# Reading a minibinder's interface with a colicin D immunity protein

The surface this binder covers is mostly helical, with a few loop residues, and it mixes acidic, aromatic and aliphatic side chains. It belongs to a bacterial colicin D immunity protein domain-containing protein, and the sequence here may be just one domain of it.

Target sequence: MKARVGDLERVVDEYLAGGQGFWDFHNAFVDLWVDAELTDDEVDRWEKAYEVVYMAAPDPVLPEDRSVGIVGEAELKSRLSECRGRTA

The starting minibinder, 92 residues long: MNNPNDSAETIKKKIKALRKMILALRKGSEEKFNKANEKFREVSGVDLSEESKPAVEIAKDPELRKIKKKHSEFVKFLFDEVAILKEQLRKL

Structure prediction before any mutation:
């Protein structure tokens, strides 16, 4: 069965709770995304989070990496928290 | 790439092709990337083959962390183009 938005929410919540490391989360989220069956509204809502996950790297993030859009774990967690918001 | 005279249908086709390019790069499939780029060229008149070469080669080997910068640079460009097109579509 293809991944759905609930699978994305589950792995994000586990990461924000400290239940898995950066690379385990990164790979799980991106792999779910490429095979997910999402509605147009779900794609629009989550696409900014997907961009941040795709572009994230563990600390330290060098200045030249930031210049090409790579973000650190603090921004990653901030954007994921925004995506989860009040609704589950 | 951004043409202010594009119809809503044309803008949606550009977005779809760009999204397929991003998915192809994540899967490491040059074949799927080339198909998406062909569709993007048909609707936009722009061919991203030369710009994409480093990113496509990196995508084939997910262990190429030391040259991830060129992959990330092109992927960021694709995400930015999608965002621009989404805003253009919203204004219609």
């Amino acid at each position: 069965m293809k991944a759905r938005v609930g699978d994305l929410e589950r792995v994000v919540d586990e990461y924000l709770a400290g239940g898995q490391g950066f690379w385990d989360f990164h790979n799980a989220f991106v792999d779910l995304w490429v095979d997910a069956e999402l509605t147009d509204d779900e794609v629009d809502r989550w696409e900014k989070a997907y961009e941040v996950v795709y572009m994230a790297a563990p600390d330290p993030v060098l200045p030249e990496d930031r210049s090409v859009g790579i973000v650190g774990e603090a921004e990653l967690k901030s954007r994921l928290s925004e995506c989860r918001g009040r609704t589950a | 790439m951004n043409n202010p005279n594009d119809s809503a249908e044309t803008i949606k086709k550009k977005i779809k092709a760009l999204r397929k390019m991003i998915l192809a790069l994540r899967k490491g499939s040059e074949e799927k990337f080339n198909k998406a780029n062909e569709k993007f060229r048909e609707v936009s008149g722009v061919d991203l083959s030369e710009e994409s070469k480093p990113a496509v080669e990196i995508a084939k080997d997910p262990e190429l962390r030391k040259i991830k910068k060129k992959h990330s640079e092109f992927v960021k460009f694709l995400f930015d183009e999608v965002a621009i097109l989404k805003e253009q579509l919203r204004k219609l």

Every structure and outcome below is computed rather than measured. Each mutant makes one replacement in the incumbent, the best design so far, and is ranked against it. Replacements are always in the binder.

## Helix 5 and the loop before it

We begin with p.Lys68Trp, in a binder loop. The starting design has no reliable placement on the target, so Lys68 has no partners we can name. Is the replacement predicted to be favourable or unfavourable for binding?

Result: Unfavourable. The placement remains uncertain, leaving no contacts to explain the decline.

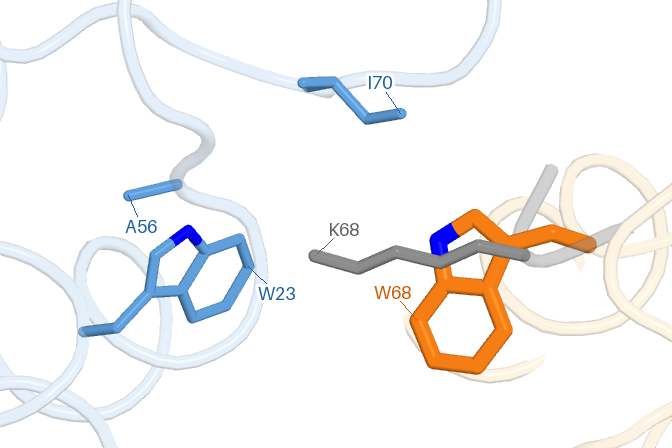
The p.Lys68Trp site, with the old side chain in gray, the new one in orange, and target Trp23, Ala56 and Ile70 in blue. Only one of the repeated predictions is pictured each time, with dashes for its possible hydrogen bonds; some don't hold up in repeat predictions, and the text doesn't count them.

On helix 5, Lys86 likewise has no dependable contacts. Does p.Lys86Arg bring about stronger predicted binding than the incumbent's?

Result: No, predicted binding weakens. Arginine keeps the positive charge, but without a trustworthy complex we cannot say why it fares worse.

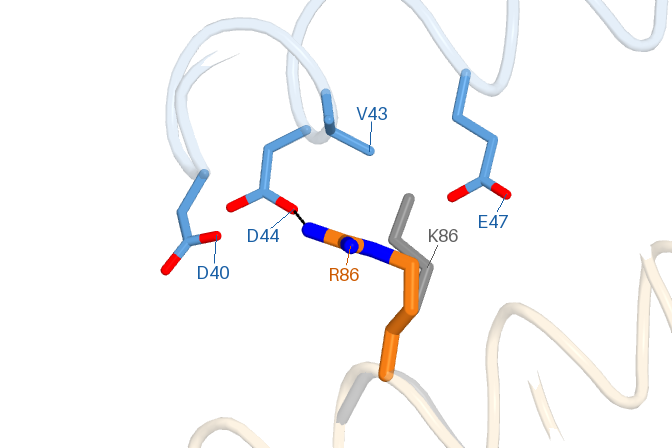
The p.Lys86Arg site with target Asp40, Val43, Asp44 and Glu47, the old binder superimposed on the new pose.

Next, p.Phe79Lys exchanges an aromatic ring on helix 5, its partners undefined, for a flexible, charged chain. Is this mutant expected to bind less well than the incumbent?

Result: Yes, less well. Losing hydrophobic surface may matter, though the position of the binder is too doubtful to tell.

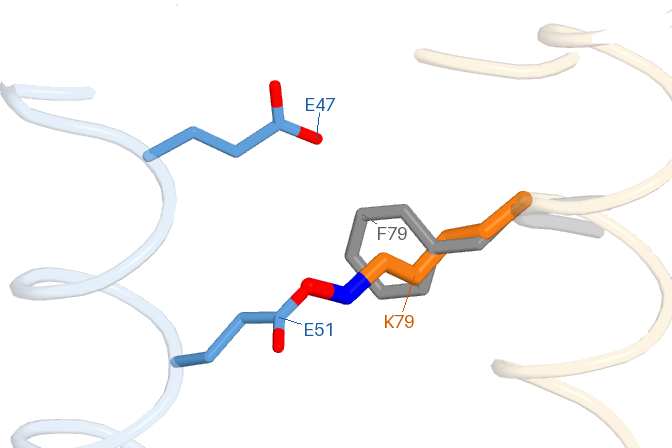
The p.Phe79Lys site with target Glu47 and Glu51, the old binder superimposed on the new pose.

One turn further along is Val82, also without assignable contacts. Is p.Val82Lys favourable or unfavourable for modelled binding?

Result: Unfavourable. The complex is still unresolved, and so is the cause, but extra positive charge alone does not seem to be enough.

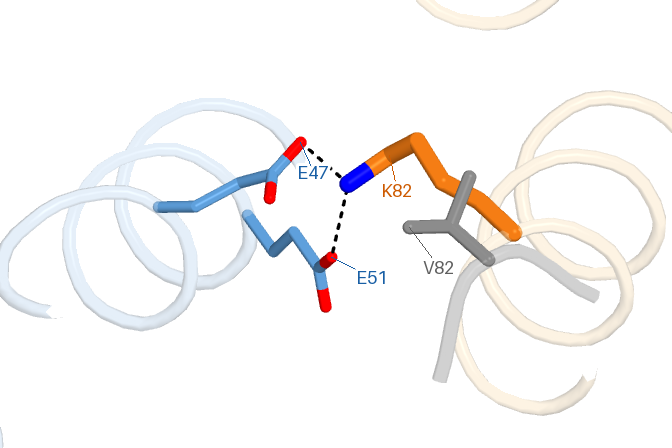
The p.Val82Lys site with target Glu47 and Glu51.

Return to Lys86, whose partners remain unknown. Does an aromatic replacement, p.Lys86Tyr, strengthen computed binding?

Result: No, computed binding weakens. Again no dependable arrangement emerges to explain it, and the starting design stays the incumbent.

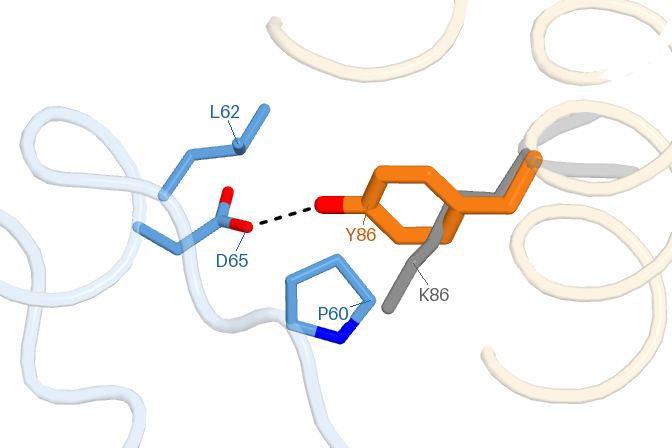
The p.Lys86Tyr site with target Pro60, Leu62 and Asp65, the old binder superimposed on the new pose.

Ser72 is a small residue early in helix 5, with no contacts we can trust. Is the p.Ser72Lys mutant predicted to bind less well than the incumbent?

Result: No, it is predicted to bind far better, and it becomes the incumbent. The binder now has a defined placement. Lys72 lies against target Met55 and Ile70 and hydrogen-bonds to the backbone of target Ala56. Lysine probably anchors the helix in two ways: its methylene groups cover nonpolar surface, while its amine reaches a carbonyl too distant for serine.

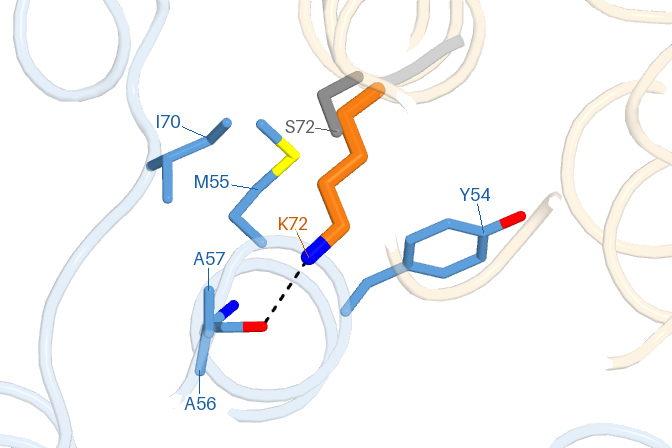
The p.Ser72Lys site with target Tyr54, Met55, Ala56, Ala57 and Ile70.

In this incumbent, binder Phe79 rests against target Tyr50, Glu51 and Tyr54. Is p.Phe79Tyr, which adds a hydroxyl, favourable or unfavourable for predicted binding?

Result: Strongly unfavourable. The binder can no longer be placed reliably. The site may have no room for the hydroxyl, or may bury it without a hydrogen-bond partner.

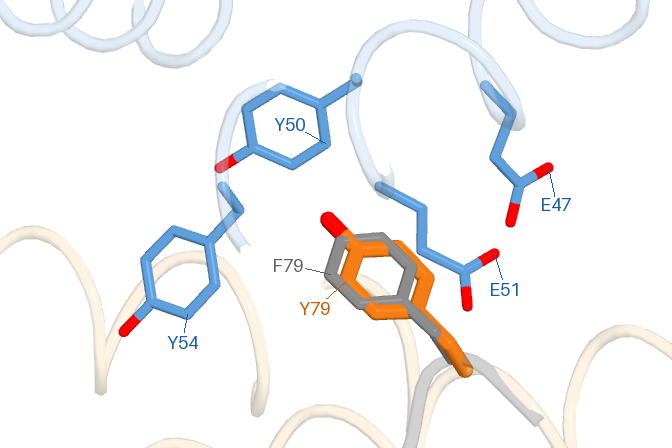
The p.Phe79Tyr site with target Glu47, Tyr50, Glu51 and Tyr54.

## Basic side chains on helices 1 and 5

On binder helix 1, Arg19 forms salt bridges with target Asp44 and Glu47. Does p.Arg19Asn bring about stronger modelled binding?

Result: No, modelled binding weakens sharply. Asn19 makes no lasting contact, and binder Lys27 loses both its packing with target Val34 and its salt bridge to target Asp35. A short, neutral amide presumably cannot hold the acidic pair, and the helix may shift as a consequence.

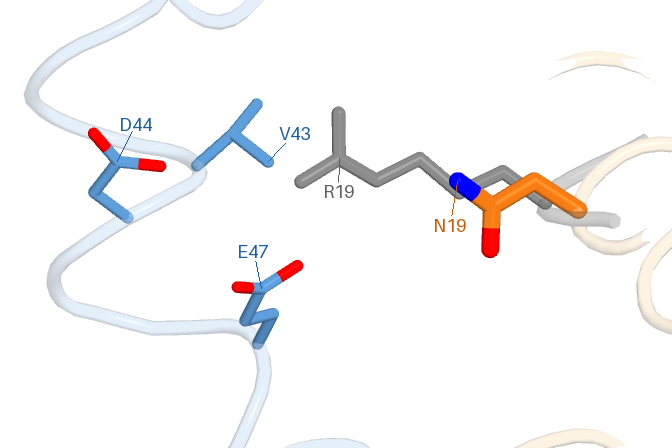
The p.Arg19Asn site with target Val43, Asp44 and Glu47.

At the start of helix 5, Lys69 touches target Val68. Is the p.Lys69Arg mutant expected to bind less well than the incumbent?

Result: No, it is expected to bind better, and Arg69 is carried forward with Lys72. The arginine keeps the contact with target Val68, leans on Glu64 and forms a salt bridge with Asp65. Its longer reach and broad guanidinium group likely allow a pairing that lysine misses.

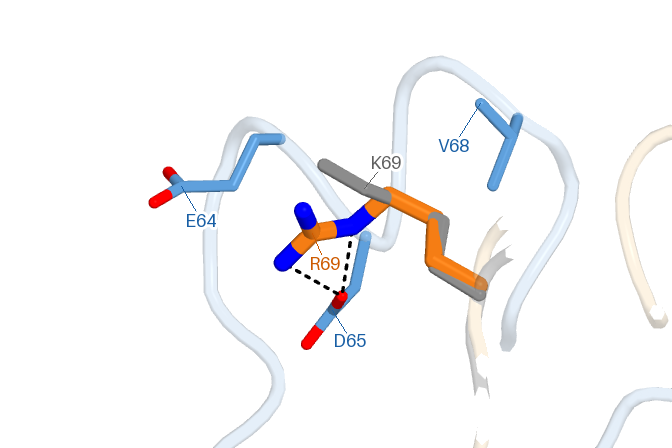
The p.Lys69Arg site with target Glu64, Asp65 and Val68.

## Along helix 5

Binder Leu85 has no persistent contact with the target. Is p.Leu85Gln predicted to be favourable or unfavourable for binding?

Result: Neither; it looks neutral, and the incumbent stays. Gln85 finds no regular partner either. Both residues suit a helix, which may be all this position asks.

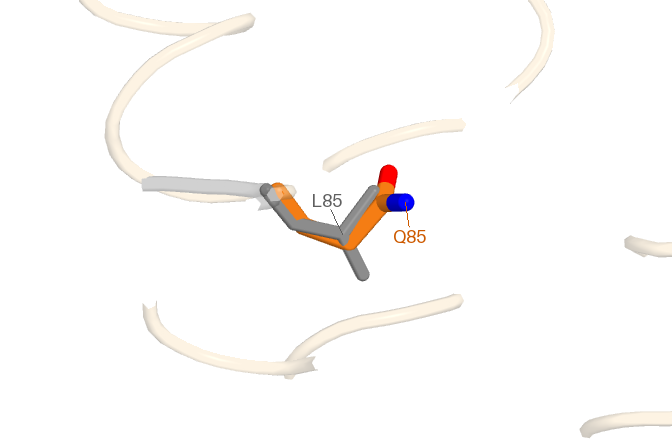
The p.Leu85Gln site, with no target residue near enough to draw.

Binder Glu73 sits against target Val68. Does trimming it with p.Glu73Ala strengthen computed binding?

Result: No; computed binding about matches the incumbent's, so Glu73 is kept. Ala73 still touches target Val68, and binder Arg69 adds packing against target Asp65. The contact at position 73 apparently needs little more than the base of the side chain.

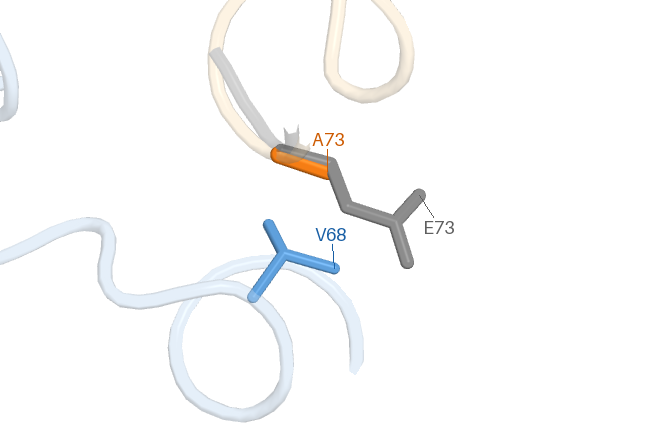
The p.Glu73Ala site with target Val68.

Binder Lys72 now hydrogen-bonds to the backbone of target Tyr54 and Ala56 while lying across Met55 and Ile70. Is the p.Lys72Arg mutant predicted to bind less well?

Result: Yes, far less well. Arg72 keeps those contacts and even adds a hydrogen bond to the backbone of target Met55, while binder Ile67 loses touch with target Trp23. The local contacts do not explain so large a fall. Perhaps the bulkier tip fits only by displacing the neighbouring part of the binder.

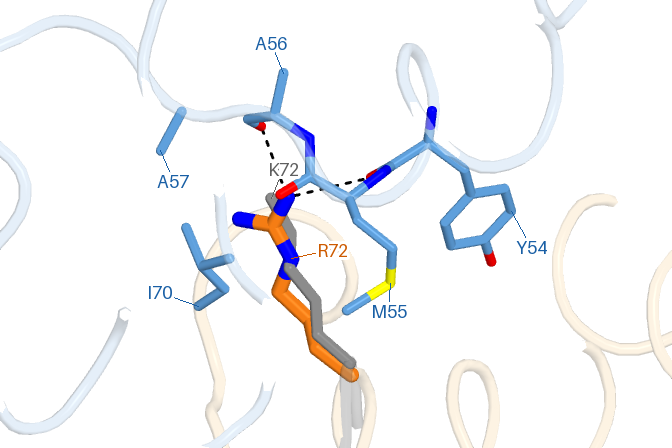
The p.Lys72Arg site with target Tyr54, Met55, Ala56, Ala57 and Ile70.

In the incumbent, binder Lys86 makes salt bridges to target Asp44 and Glu47. Is p.Lys86Asn favourable or unfavourable for modelled binding?

Result: Unfavourable. Asn86 only grazes the two acids, probably for want of length and charge. Those properties may not be the whole story, since arginine also ranks below lysine here, albeit in the poorly placed starting design.

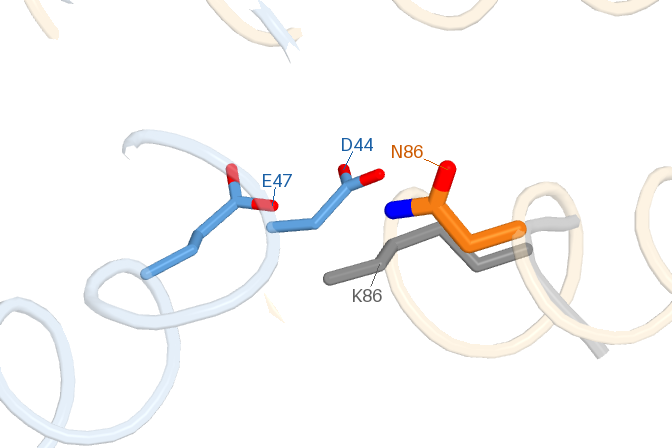
The p.Lys86Asn site with target Asp44 and Glu47.

Consider binder Phe79 again, set among target Tyr50, Glu51 and Tyr54. Does p.Phe79Arg bring about stronger predicted binding?

Result: No, predicted binding weakens greatly, and the complex loses its defined arrangement. Although arginine could in principle pair with target Glu51, lysine, tyrosine and arginine all rank below phenylalanine. That suggests a site suited to a wholly nonpolar ring.

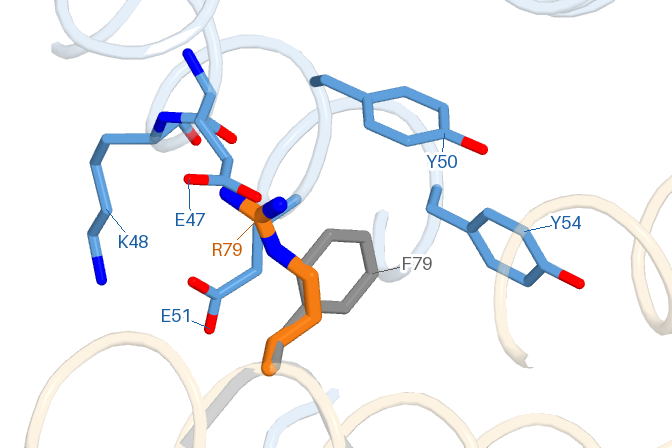
The p.Phe79Arg site with target Glu47, Lys48, Tyr50, Glu51 and Tyr54, the mutant superimposed on the earlier design's pose.

Binder Arg69 contacts target Glu64 and Val68 and pairs with Asp65. Is the charge-reversed p.Arg69Asp mutant expected to bind less well than the incumbent?

Result: Yes, far less well. Those interactions vanish, and Asp69 puts a negative charge close to target Asp65. Electrostatics plausibly orders the series: arginine pairs with the acid, lysine has the charge without the pairing, and aspartate repels it.

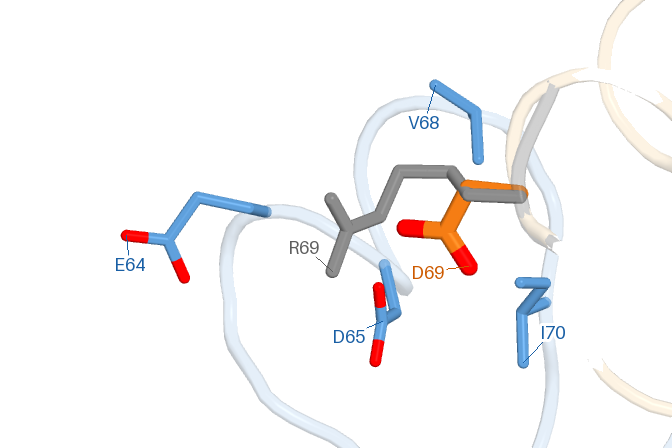
The p.Arg69Asp site with target Glu64, Asp65, Val68 and Ile70.

Binder His71 hydrogen-bonds to target Tyr54. Is p.His71Leu favourable or unfavourable for computed binding?

Result: Unfavourable. Leu71 makes only glancing contact with the tyrosine. Its side chain cannot form a hydrogen bond and seems to offer too little packing in exchange.

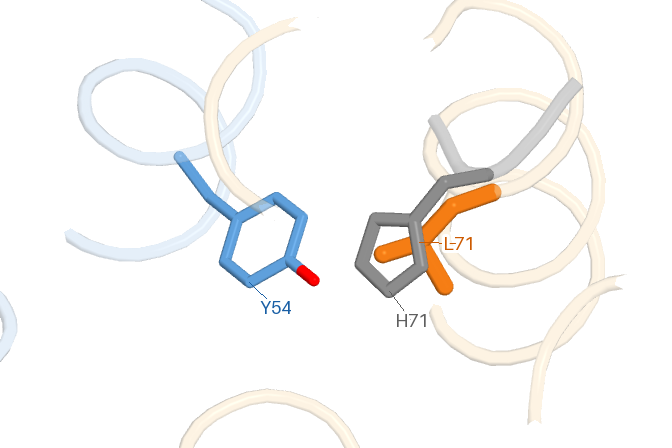
The p.His71Leu site with target Tyr54.

## The face of helix 1

The replacement p.Arg19Asn comes up again, now in an incumbent carrying Arg69. Binder Arg19 still pairs with target Asp44 and Glu47. Does the replacement strengthen predicted binding in this setting?

Result: No, predicted binding again weakens sharply. Asn19 has no stable partner. Binder Arg69 gains packing against target Asp65, but binder Ile22 parts from target Tyr50, and binder Arg26 from target Val34. In both settings, then, Arg19 appears to help seat the rest of helix 1.

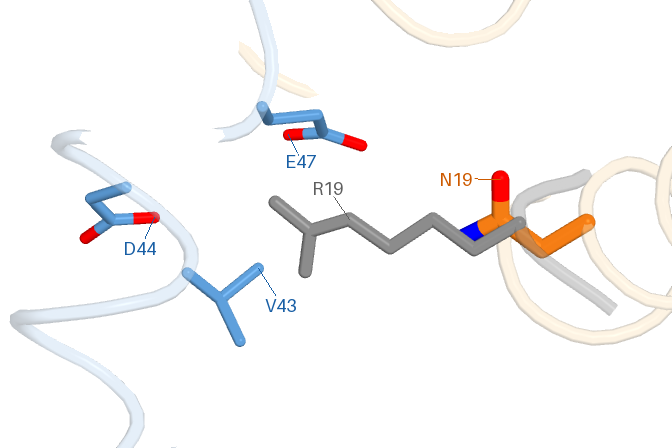
The p.Arg19Asn site with target Val43, Asp44 and Glu47.

With p.Arg19Thr, a small, branched side chain takes the place of that same salt-bridging arginine. Is this mutant modelled to bind less well than the incumbent?

Result: Yes, far less well. Thr19 keeps no hold on the target, and binder Lys86 loses its salt bridge to target Asp44. Two different short, neutral residues fare alike, which points to a need for reach and positive charge.

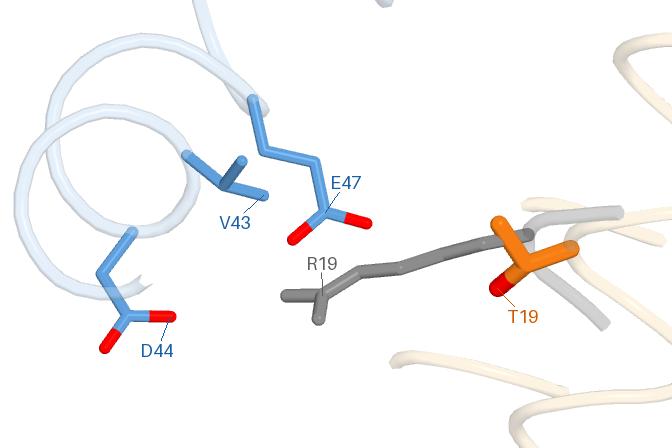
The p.Arg19Thr site with target Val43, Asp44 and Glu47.

Binder Arg26 lies against target Val30, Val34 and Tyr54 and forms a salt bridge with Asp31. Is p.Arg26Ala predicted to be favourable or unfavourable for binding?

Result: Favourable, and the mutant becomes the incumbent. Ala26 retains only the contact with target Tyr54, so the contacts do not account for the gain. One possibility is that arginine crowds this largely nonpolar patch, or pays more for shedding water than its salt bridge returns.

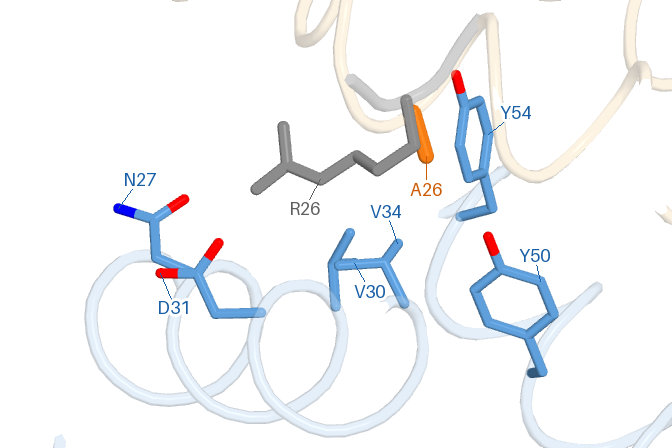
The p.Arg26Ala site with target Asn27, Val30, Asp31, Val34, Tyr50 and Tyr54.

## The whole interface

The best design of the series is p.Arg26Ala + p.Lys69Arg + p.Ser72Lys. It ranks far above the start, and its interface is predicted with confidence.

Its sequence: MNNPNDSAETIKKKIKALRKMILALAKGSEEKFNKANEKFREVSGVDLSEESKPAVEIAKDPELRKIKRKHKEFVKFLFDEVAILKEQLRKL

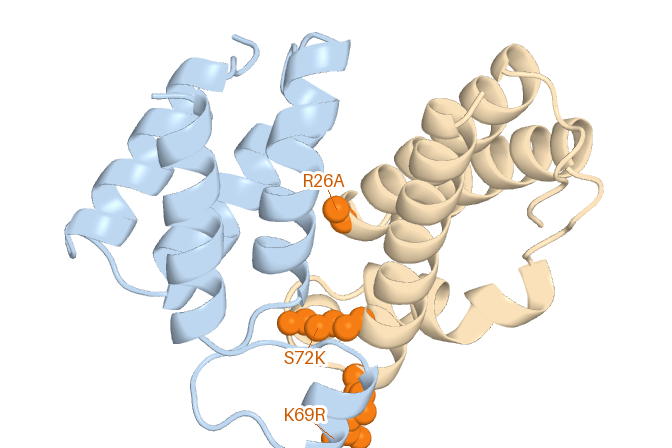
The whole final complex, with the target in pale blue, the binder in pale orange, and side chains that differ from the start as orange spheres.

So what does this target want from a binder? Around target Tyr54 and Met55, the predictions favour closely fitted side chains on helix 5. Lysine at binder position 72 crosses target Met55 and Ile70 to reach the backbone, phenylalanine at 79 meets target Tyr50 and Tyr54, and histidine at 71 supplies a hydrogen bond to that same Tyr54. Beside them, at position 26 on helix 1, a small alanine is preferred to arginine.

On either side, the predictions favour long, positive side chains: binder Arg19 and Lys86 for target Asp44 and Glu47, and binder Arg69 for target Asp65. Binder positions 73 and 85 tolerate the replacements tried. Other modelled contacts, including binder Lys27 with target Asp35, binder Lys76 with target Glu51, and binder Lys66 and Ile67 with target Trp23, are never tested directly.

The predictions argue against short, neutral residues at binder positions 19 and 86, an acid at 69, leucine at 71, and a hydroxyl or positive charge at 79. They also caution against treating lysine and arginine as interchangeable, since the replacement they favour at position 69 is strongly disfavoured at 72.